# A minibinder for the proline-rich face of a YCII-related protein

A proline sits in a loop just ahead of a helix on our target, a bacterial YCII-related domain-containing protein. Several side chains of the starting 89-residue minibinder gather around its ring.

Target sequence: MRVMVIVKATADSEAGLMPAPDLVAAMGRFNEDLAAAGLLLAGEGVQPSSKGVRIAFDGPARSLAQGPFFPSEDLLAGFWLWQVKDLDEAVAWARRCPNPMPGPSVIEIRPLYEEADFA

Starting binder: NLTPEELQKLVDELVDYLIYVIKEMRPDITEEEVKKVRKKFEKDVREMYEELQRTGELDEFLNSYMAQMYHISKLLNAAIKFLKELRAQ

Predicted complex (target, then binder):
Amino acid sequence: MRVMVIVKATADSEAGLMPAPDLVAAMGRFNEDLAAAGLLLAGEGVQPSSKGVRIAFDGPARSLAQGPFFPSEDLLAGFWLWQVKDLDEAVAWARRCPNPMPGPSVIEIRPLYEEADFA
Amino acid sequence: NLTPEELQKLVDELVDYLIYVIKEMRPDITEEEVKKVRKKFEKDVREMYEELQRTGELDEFLNSYMAQMYHISKLLNAAIKFLKELRAQ
């Protein structure tokens, strides 16, 4: 199964703090471990919501909202796409991840639809 | 805009940071390899800061954790690839 593994934004992630070098090294090693296990399909960091736009749909209406958006914990800061056996494997790997943020944070795991789900 | 001295200080600080990180990720790296990787970082980091200044994005880089993570990760990935190429020769 494929899962989207979402690193949630925090108030601190949209503020200026240089990442600790030991964290960067630990994150680098974690990503290498994912790749070596054959799980890593994709991974990207996402720009702050101040660079984002929302398009709201309401019947024929299309309204544009320019970021920043709030609250930060409803936003993503980055994501991975993993190929895993099941959700338990994804959770086990996510527990090994260093905290990617300078303070308390959340990783959210969302299974993707597969053709087998429609069979 | 940064003065040449201010630019050099930012380059030196980020290069030292990146050398620490790559040594942590590759404990087997030799001092000869570190010298070559340092030259690559010096070039790439300077080019990054010059580009960020040209595009008006330097303040964002200095004030955004995620912008720093993105650029640092990109610099590290290029250096790891460079190190692999050195070792394949």
């Amino acid at each position: 199964m494929r899962v989207m593994v979402i690193v949630k934004a925090t108030a601190d992630s949209e503020a200026g703090l240089m990442p600790a070098p030991d964290l960067v090294a630990a994150m680098g090693r974690f990503n290498e471990d994912l790749a070596a296990a054959g799980l890593l399909l994709a991974g990207e960091g996402v720009q702050p919501s101040s660079k984002g736009v929302r398009i709201a749909f309401d019947g024929p209406a299309r309204s544009l909202a320019q970021g920043p958006f709030f609250p930060s914990e409803d936003l993503l800061a980055g994501f991975w796409l993993w190929q895993v056996k099941d959700l338990d494997e994804a959770v086990a790997w996510a527990r090994r991840c260093p905290n990617p943020m300078p303070g308390p944070s959340v990783i959210e795991i969302r299974p993707l639809y597969e053709e087998a789900d429609f069979a | 805009n940064l003065t040449p001295e201010e630019l050099q200080k930012l380059v030196d600080e980020l290069v030292d940071y990146l050398i620490y990180v790559i040594k942590e990720m590759r404990p087997d790296i030799t001092e000869e390899e570190v010298k070559k990787v340092r030259k690559k970082f010096e070039k790439d980091v300077r080019e990054m800061y010059e580009e960020l200044q040209r595009t008006g994005e330097l303040d964002e880089f200095l004030n955004s954790y995620m912008a720093q993570m993105y650029h640092i990760s990109k610099l590290l990935n290029a250096a790891i690839k460079f190190l692999k190429e050195l070792r394949a020769q």

The structures and binding effects here may look reasonable, but all are computed and none is measured.

The proline is target Pro19, met by Tyr17 from the binder's first helix and by Tyr65, Gln68, Met69 and Ile72 from its fourth. Toward the edges, binder Arg26 pairs with target Glu32, and binder Glu57 and Glu60 with target Lys51. Each variant is built on and compared with the current lead, initially this design.

## The first helix and its adjoining loop

Under p.Arg26Lys/p.Leu62Tyr/p.Ile80Leu, the predicted affinity moves downward. Lys26 keeps the salt bridge to target Glu32, positions 62 and 80 still only graze the target, and binder Met25 gains contact with Glu32. These contacts do not explain the loss.

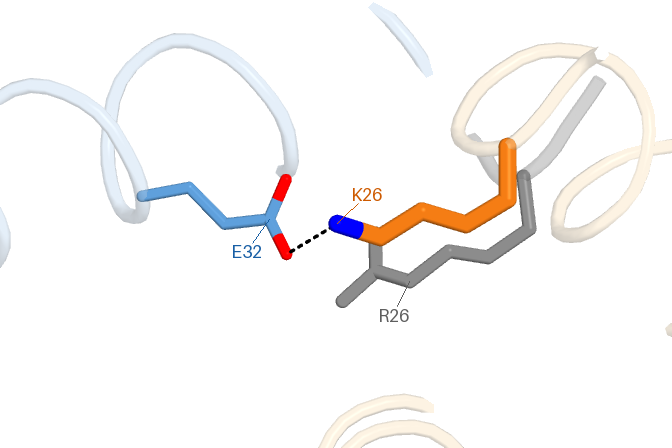
Binder p.Arg26Lys beside target Glu32, with the old side chain gray, the new one orange and target residues blue. Dashes in these pictures mark polar contacts in a single prediction; the text follows the consensus of the predictions, so the two can differ.

For this binder, p.Tyr17Met/p.Tyr20Phe/p.Arg26Lys is predicted to hinder binding. Met17 reaches target Pro21 and Val24 but gives up Met18 and Pro19, including the hydrogen bond to the Pro19 backbone. Phe20 keeps Pro21 and loses Asp22. With the salt bridge intact, the missing tyrosine hydroxyls are plausible culprits.

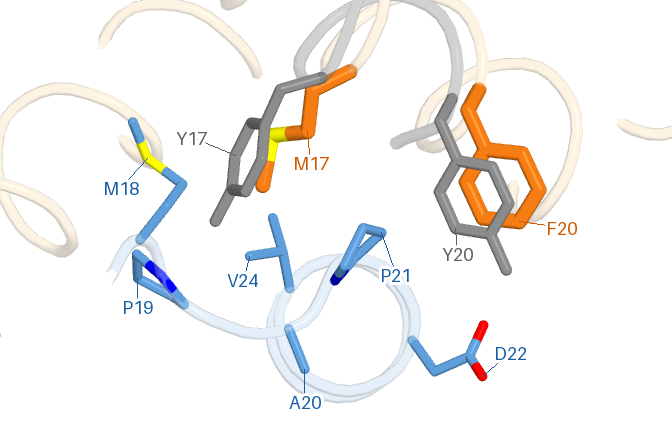
Binder p.Tyr17Met/p.Tyr20Phe along target Met18 to Asp22 and Val24.

Relative to the current lead, p.Tyr20Lys/p.Arg26His/p.Met69Val is likely very detrimental to binding. The binder cannot be placed reliably, so its new contacts are unknown. The changes put at risk the bonds to target Asp22 and Glu32, and shorten a fourth-helix side chain resting on Pro19.

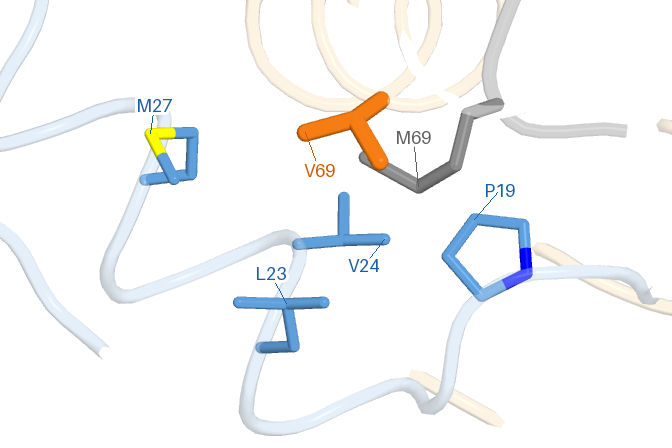
Binder p.Met69Val near target Pro19, Leu23, Val24 and Met27.

## The Gly16 loop and the Lys51 edge

Following p.Phe61Tyr/p.Gln68Lys, the binder is expected to bind more tightly. Lys68 lies against target Met18 and Pro19, as glutamine did, and adds a hydrogen bond to the Gly16 backbone. Lysine suits such a spot, with a nonpolar stem and an amine that can donate to a carbonyl. Binder Met66 also gains a backbone hydrogen bond with target Ser13. Position 61 has no persistent target contact either way, though an indirect contribution remains possible. Both changes enter the current lead.

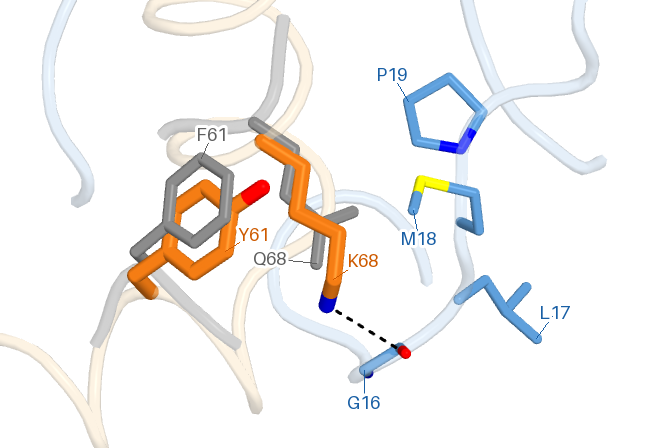
Binder p.Phe61Tyr/p.Gln68Lys with target Gly16, Leu17, Met18 and Pro19.

Under p.Lys68Tyr/p.Leu76Met, modelled affinity falls sharply, and no dependable arrangement emerges. Leu76 only brushes target Val24 in the current lead, so I suspect the replacement of the Gly16-bonded lysine by a bulky ring.

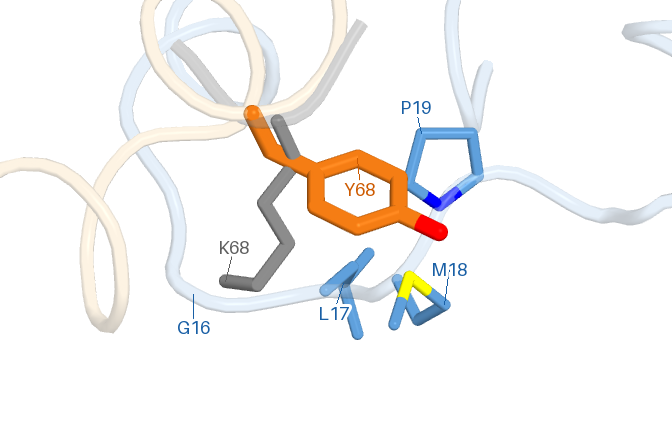
Binder p.Lys68Tyr, laid onto the earlier design's pose, beside target Gly16 to Pro19.

The pair p.Glu24Val/p.Glu60Arg is predicted to be roughly binding-neutral. Val24 removes a negative charge near target Asp22 and touches Ala25, but loses the backbone hydrogen bond to Arg29. Arg60 turns the salt bridge with target Lys51 into a meeting of like charges. The effects may cancel or may each be small, and the current lead stays.

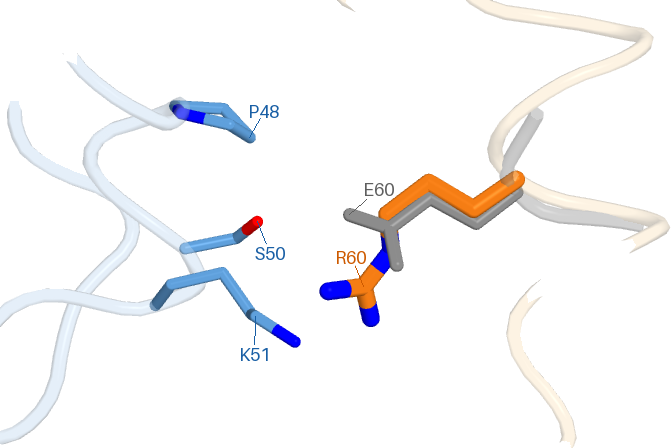
Binder p.Glu60Arg near target Pro48, Ser50 and Lys51.

The variant p.Glu60Thr/p.Lys68Phe is likely to harm binding severely. Thr60 touches target Lys51 without pairing charges. Phe68 retains Met18 and Pro19 but cannot hydrogen-bond to Gly16. Nearby, binder Tyr65 gains contact with target Pro100 while leaving Ser13 and Leu17, and binder Ile72 loses its packing against Pro19. Since the preceding variant tolerates losing the Lys51 bridge, phenylalanine seems the likelier cause.

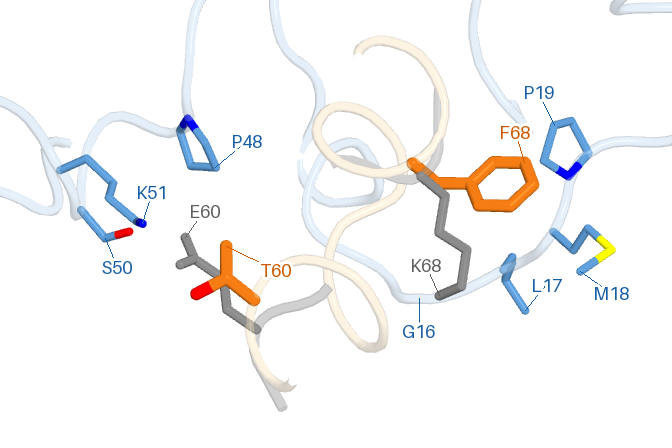
Binder p.Glu60Thr/p.Lys68Phe with target Gly16 to Pro19, Pro48, Ser50 and Lys51.

Following p.Pro27Asp/p.Lys68Tyr, the binder should bind far less tightly, and its placement is uncertain. The original Pro27 only skims target Arg29, although it may shape the binder's loop. Tyr68 now accompanies a large loss with different partners, which suggests that rings fit poorly there.

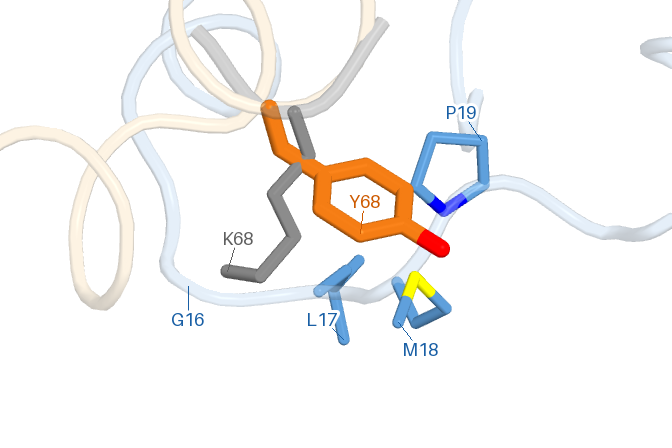
Binder p.Lys68Tyr, superposed on the earlier design's pose, with target Gly16, Leu17, Met18 and Pro19.

## The target helix and the surface beside Pro19

With p.Tyr20Lys/p.Arg26Tyr/p.Pro27Leu, computed affinity declines. Lys20 touches target Pro21 but, despite its charge, does not engage Asp22 as tyrosine did. Tyr26 trades the Glu32 salt bridge for a hydrogen bond, and Leu27 has no lasting target contact. Binder Lys84 picks up a bridge to Glu32, apparently without making up the difference.

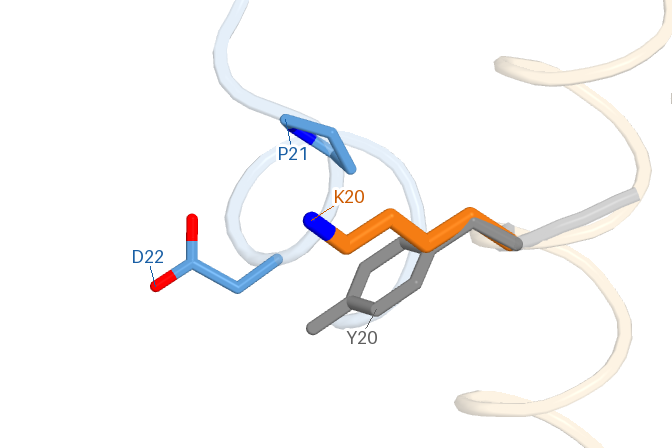
Binder p.Tyr20Lys beside target Pro21 and Asp22.

For this binder, p.Glu24Gln/p.Tyr49Phe/p.Met69Trp is predicted to help binding. Where methionine rested on target Pro19, Trp69 also reaches Leu23, Val24, Met27 and Pro100, a hydrophobic surface well matched to a broad indole. Gln24 sheds the negative charge near Asp22, keeps the backbone bond to Arg29 and meets Ala25. Position 49 stays off the interface. Binder Lys68 adds contact with target Leu17, while Met66 loses its Ser13 hydrogen bond. Tryptophan is an attractive explanation, but no variant isolates it. All three changes are carried forward.

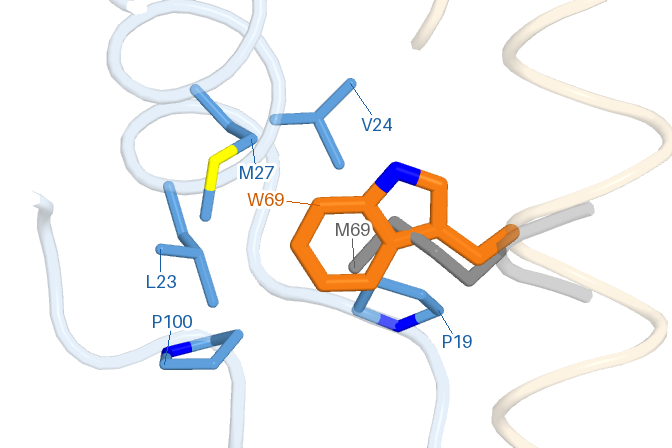
Binder p.Met69Trp among target Pro19, Leu23, Val24, Met27 and Pro100.

Against the current lead, p.Gln24Arg/p.Arg26Ala/p.Ser64Asp is likely strongly detrimental, with no trustworthy model of the complex. Ala26 cannot pair with target Glu32, Arg24 could bring positive charge near Arg29, and Asp64 adds a charge where serine lightly touches Ala15 and Gly16. Any of these might contribute.

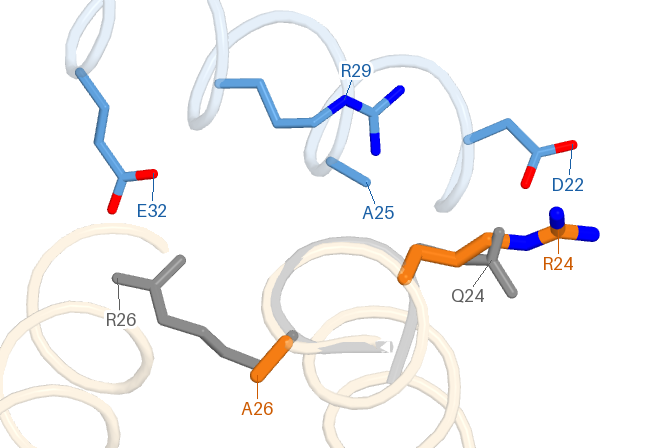
Binder p.Gln24Arg/p.Arg26Ala, laid onto the earlier design's pose, near target Asp22, Ala25, Arg29 and Glu32.

## Between the Pro19 and Pro100 loops

Following p.Tyr65Asp/p.Lys68Leu, the binder is expected to hold the target much more weakly, and its position is unresolved. Tyr65 normally spans both target loops, contacting Leu17, Met18, Pro19, Met101 and Pro102 and hydrogen-bonding to the backbones of Ala15 and Pro100. A short, charged aspartate is unlikely to fill that space, and Leu68 has no side-chain donor for Gly16.

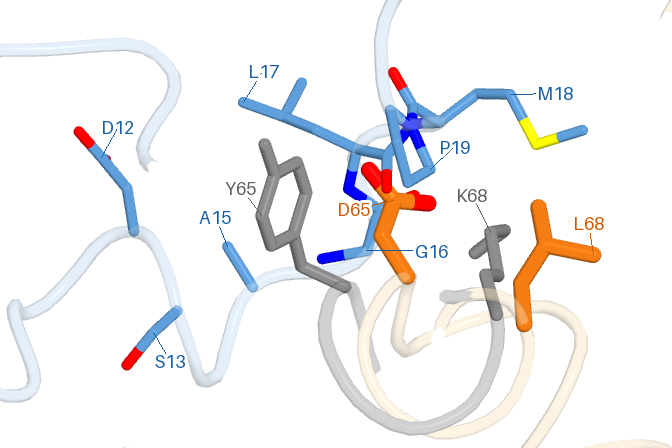
Binder p.Tyr65Asp/p.Lys68Leu, laid onto the earlier design's pose, with target Asp12, Ser13 and Ala15 to Pro19.

Under p.Tyr65Arg/p.Met66Val, predicted affinity goes down. Arg65 preserves the Pro19 contact and the Pro100 hydrogen bond but loses the ring's wider packing. Val66 gives up target Ser13 and Ala77 and merely grazes Val46, while binder Lys68 loses Leu17. Keeping the Pro100 bond appears insufficient without the surrounding packing.

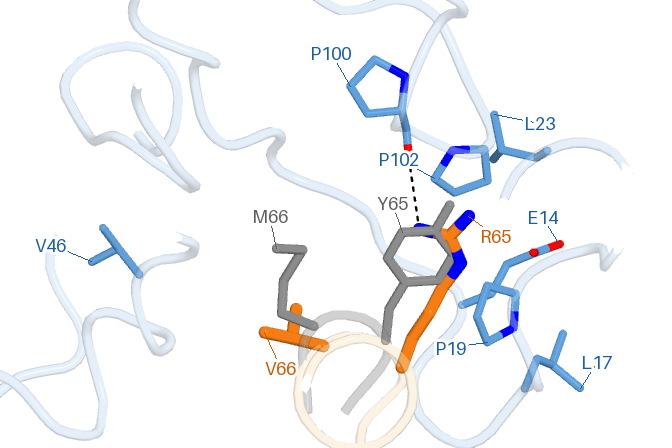
Binder p.Tyr65Arg/p.Met66Val near target Leu17, Pro19, Val46, Pro100 and Pro102.

## The charged edges and the contacts between helices

The combination p.Arg26Tyr/p.Glu60Asp hinders binding in the model. Asp60 still pairs with target Lys51, whereas Tyr26 lies against Glu32 and hydrogen-bonds to it without a complementary charge. That may matter, although charge alone cannot account for position 26, since the Lys26 variants also lose ground.

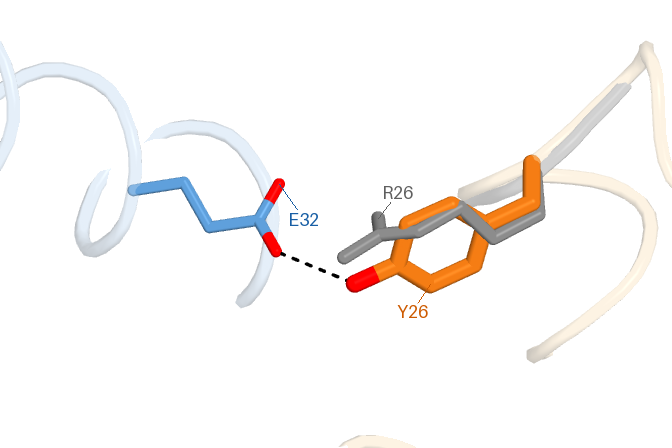
Binder p.Arg26Tyr beside target Glu32.

The variant p.Val21Thr/p.Lys68Glu is likely highly unfavorable for binding and yields no reliable placement. Thr21 introduces a hydroxyl where valine meets nonpolar target Pro21 and Ala25. Glu68 substitutes an acceptor for the donor to Gly16, plausibly a poor match for a backbone carbonyl.

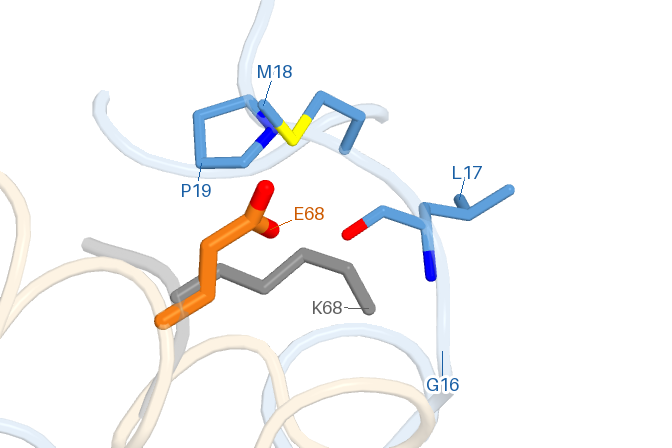
Binder p.Lys68Glu, laid onto the earlier design's pose, beside target Gly16 to Pro19.

Following p.Val21Leu/p.Ile72Val/p.Leu76Ala, the binder is predicted to bind far less tightly, again without a credible pose. Leucine might crowd target Pro21 and Ala25. Ile72 and Leu76 touch the target only lightly, both near Val24, but trimming them could loosen the binder's own packing.

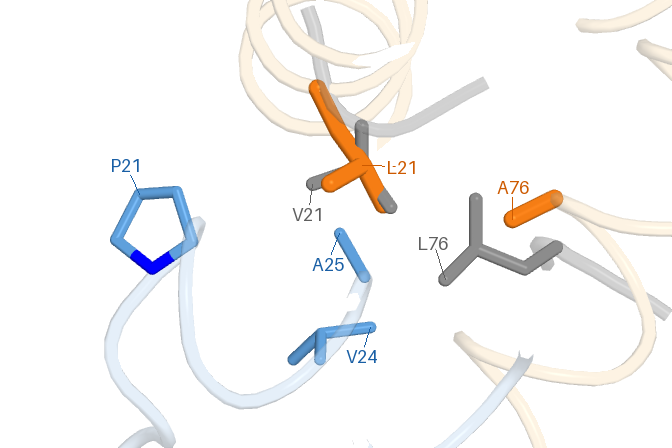
Binder p.Val21Leu/p.Leu76Ala near target Pro21, Val24 and Ala25.

## What the target wants

The best design carries p.Glu24Gln/p.Tyr49Phe/p.Phe61Tyr/p.Gln68Lys/p.Met69Trp. Its predicted binding is far better than that of the start, and its interface is modelled with confidence.

Final binder: NLTPEELQKLVDELVDYLIYVIKQMRPDITEEEVKKVRKKFEKDVREMFEELQRTGELDEYLNSYMAKWYHISKLLNAAIKFLKELRAQ

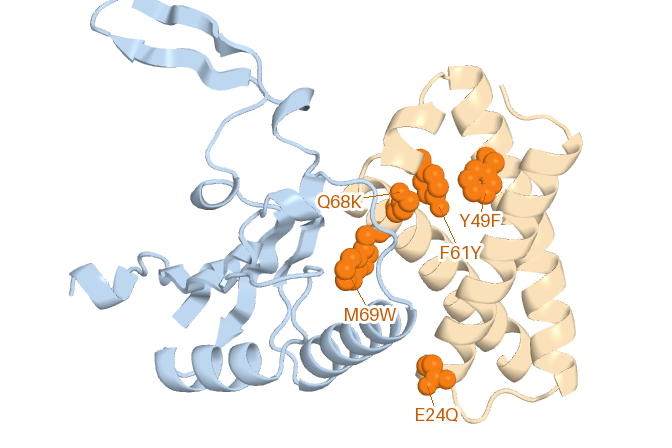
The whole final complex, with the target pale blue, the binder pale orange and side chains that differ from the start as orange spheres.

The predictions favor aromatic side chains around target Pro19 and Pro21: binder Tyr17 and Tyr20 with their hydroxyls, Tyr65 spanning the loops, and Trp69 covering the neighboring hydrophobic surface. Binder position 68 appears to want a flexible donor for Gly16, with lysine the best tried.

Around these, they favor compact, nonpolar Val21, neutral Gln24, Met66 reaching target Ala77, and Arg26 facing target Glu32. Binder Glu60 pairs with target Lys51 but seems more negotiable.

As these changes all come in combination, individual preferences remain inferences. On that footing, the predictions argue against rings, leucine or glutamate at binder position 68, charged replacements for Tyr20 or Tyr65, and smaller side chains at 66, 69, 72 and 76.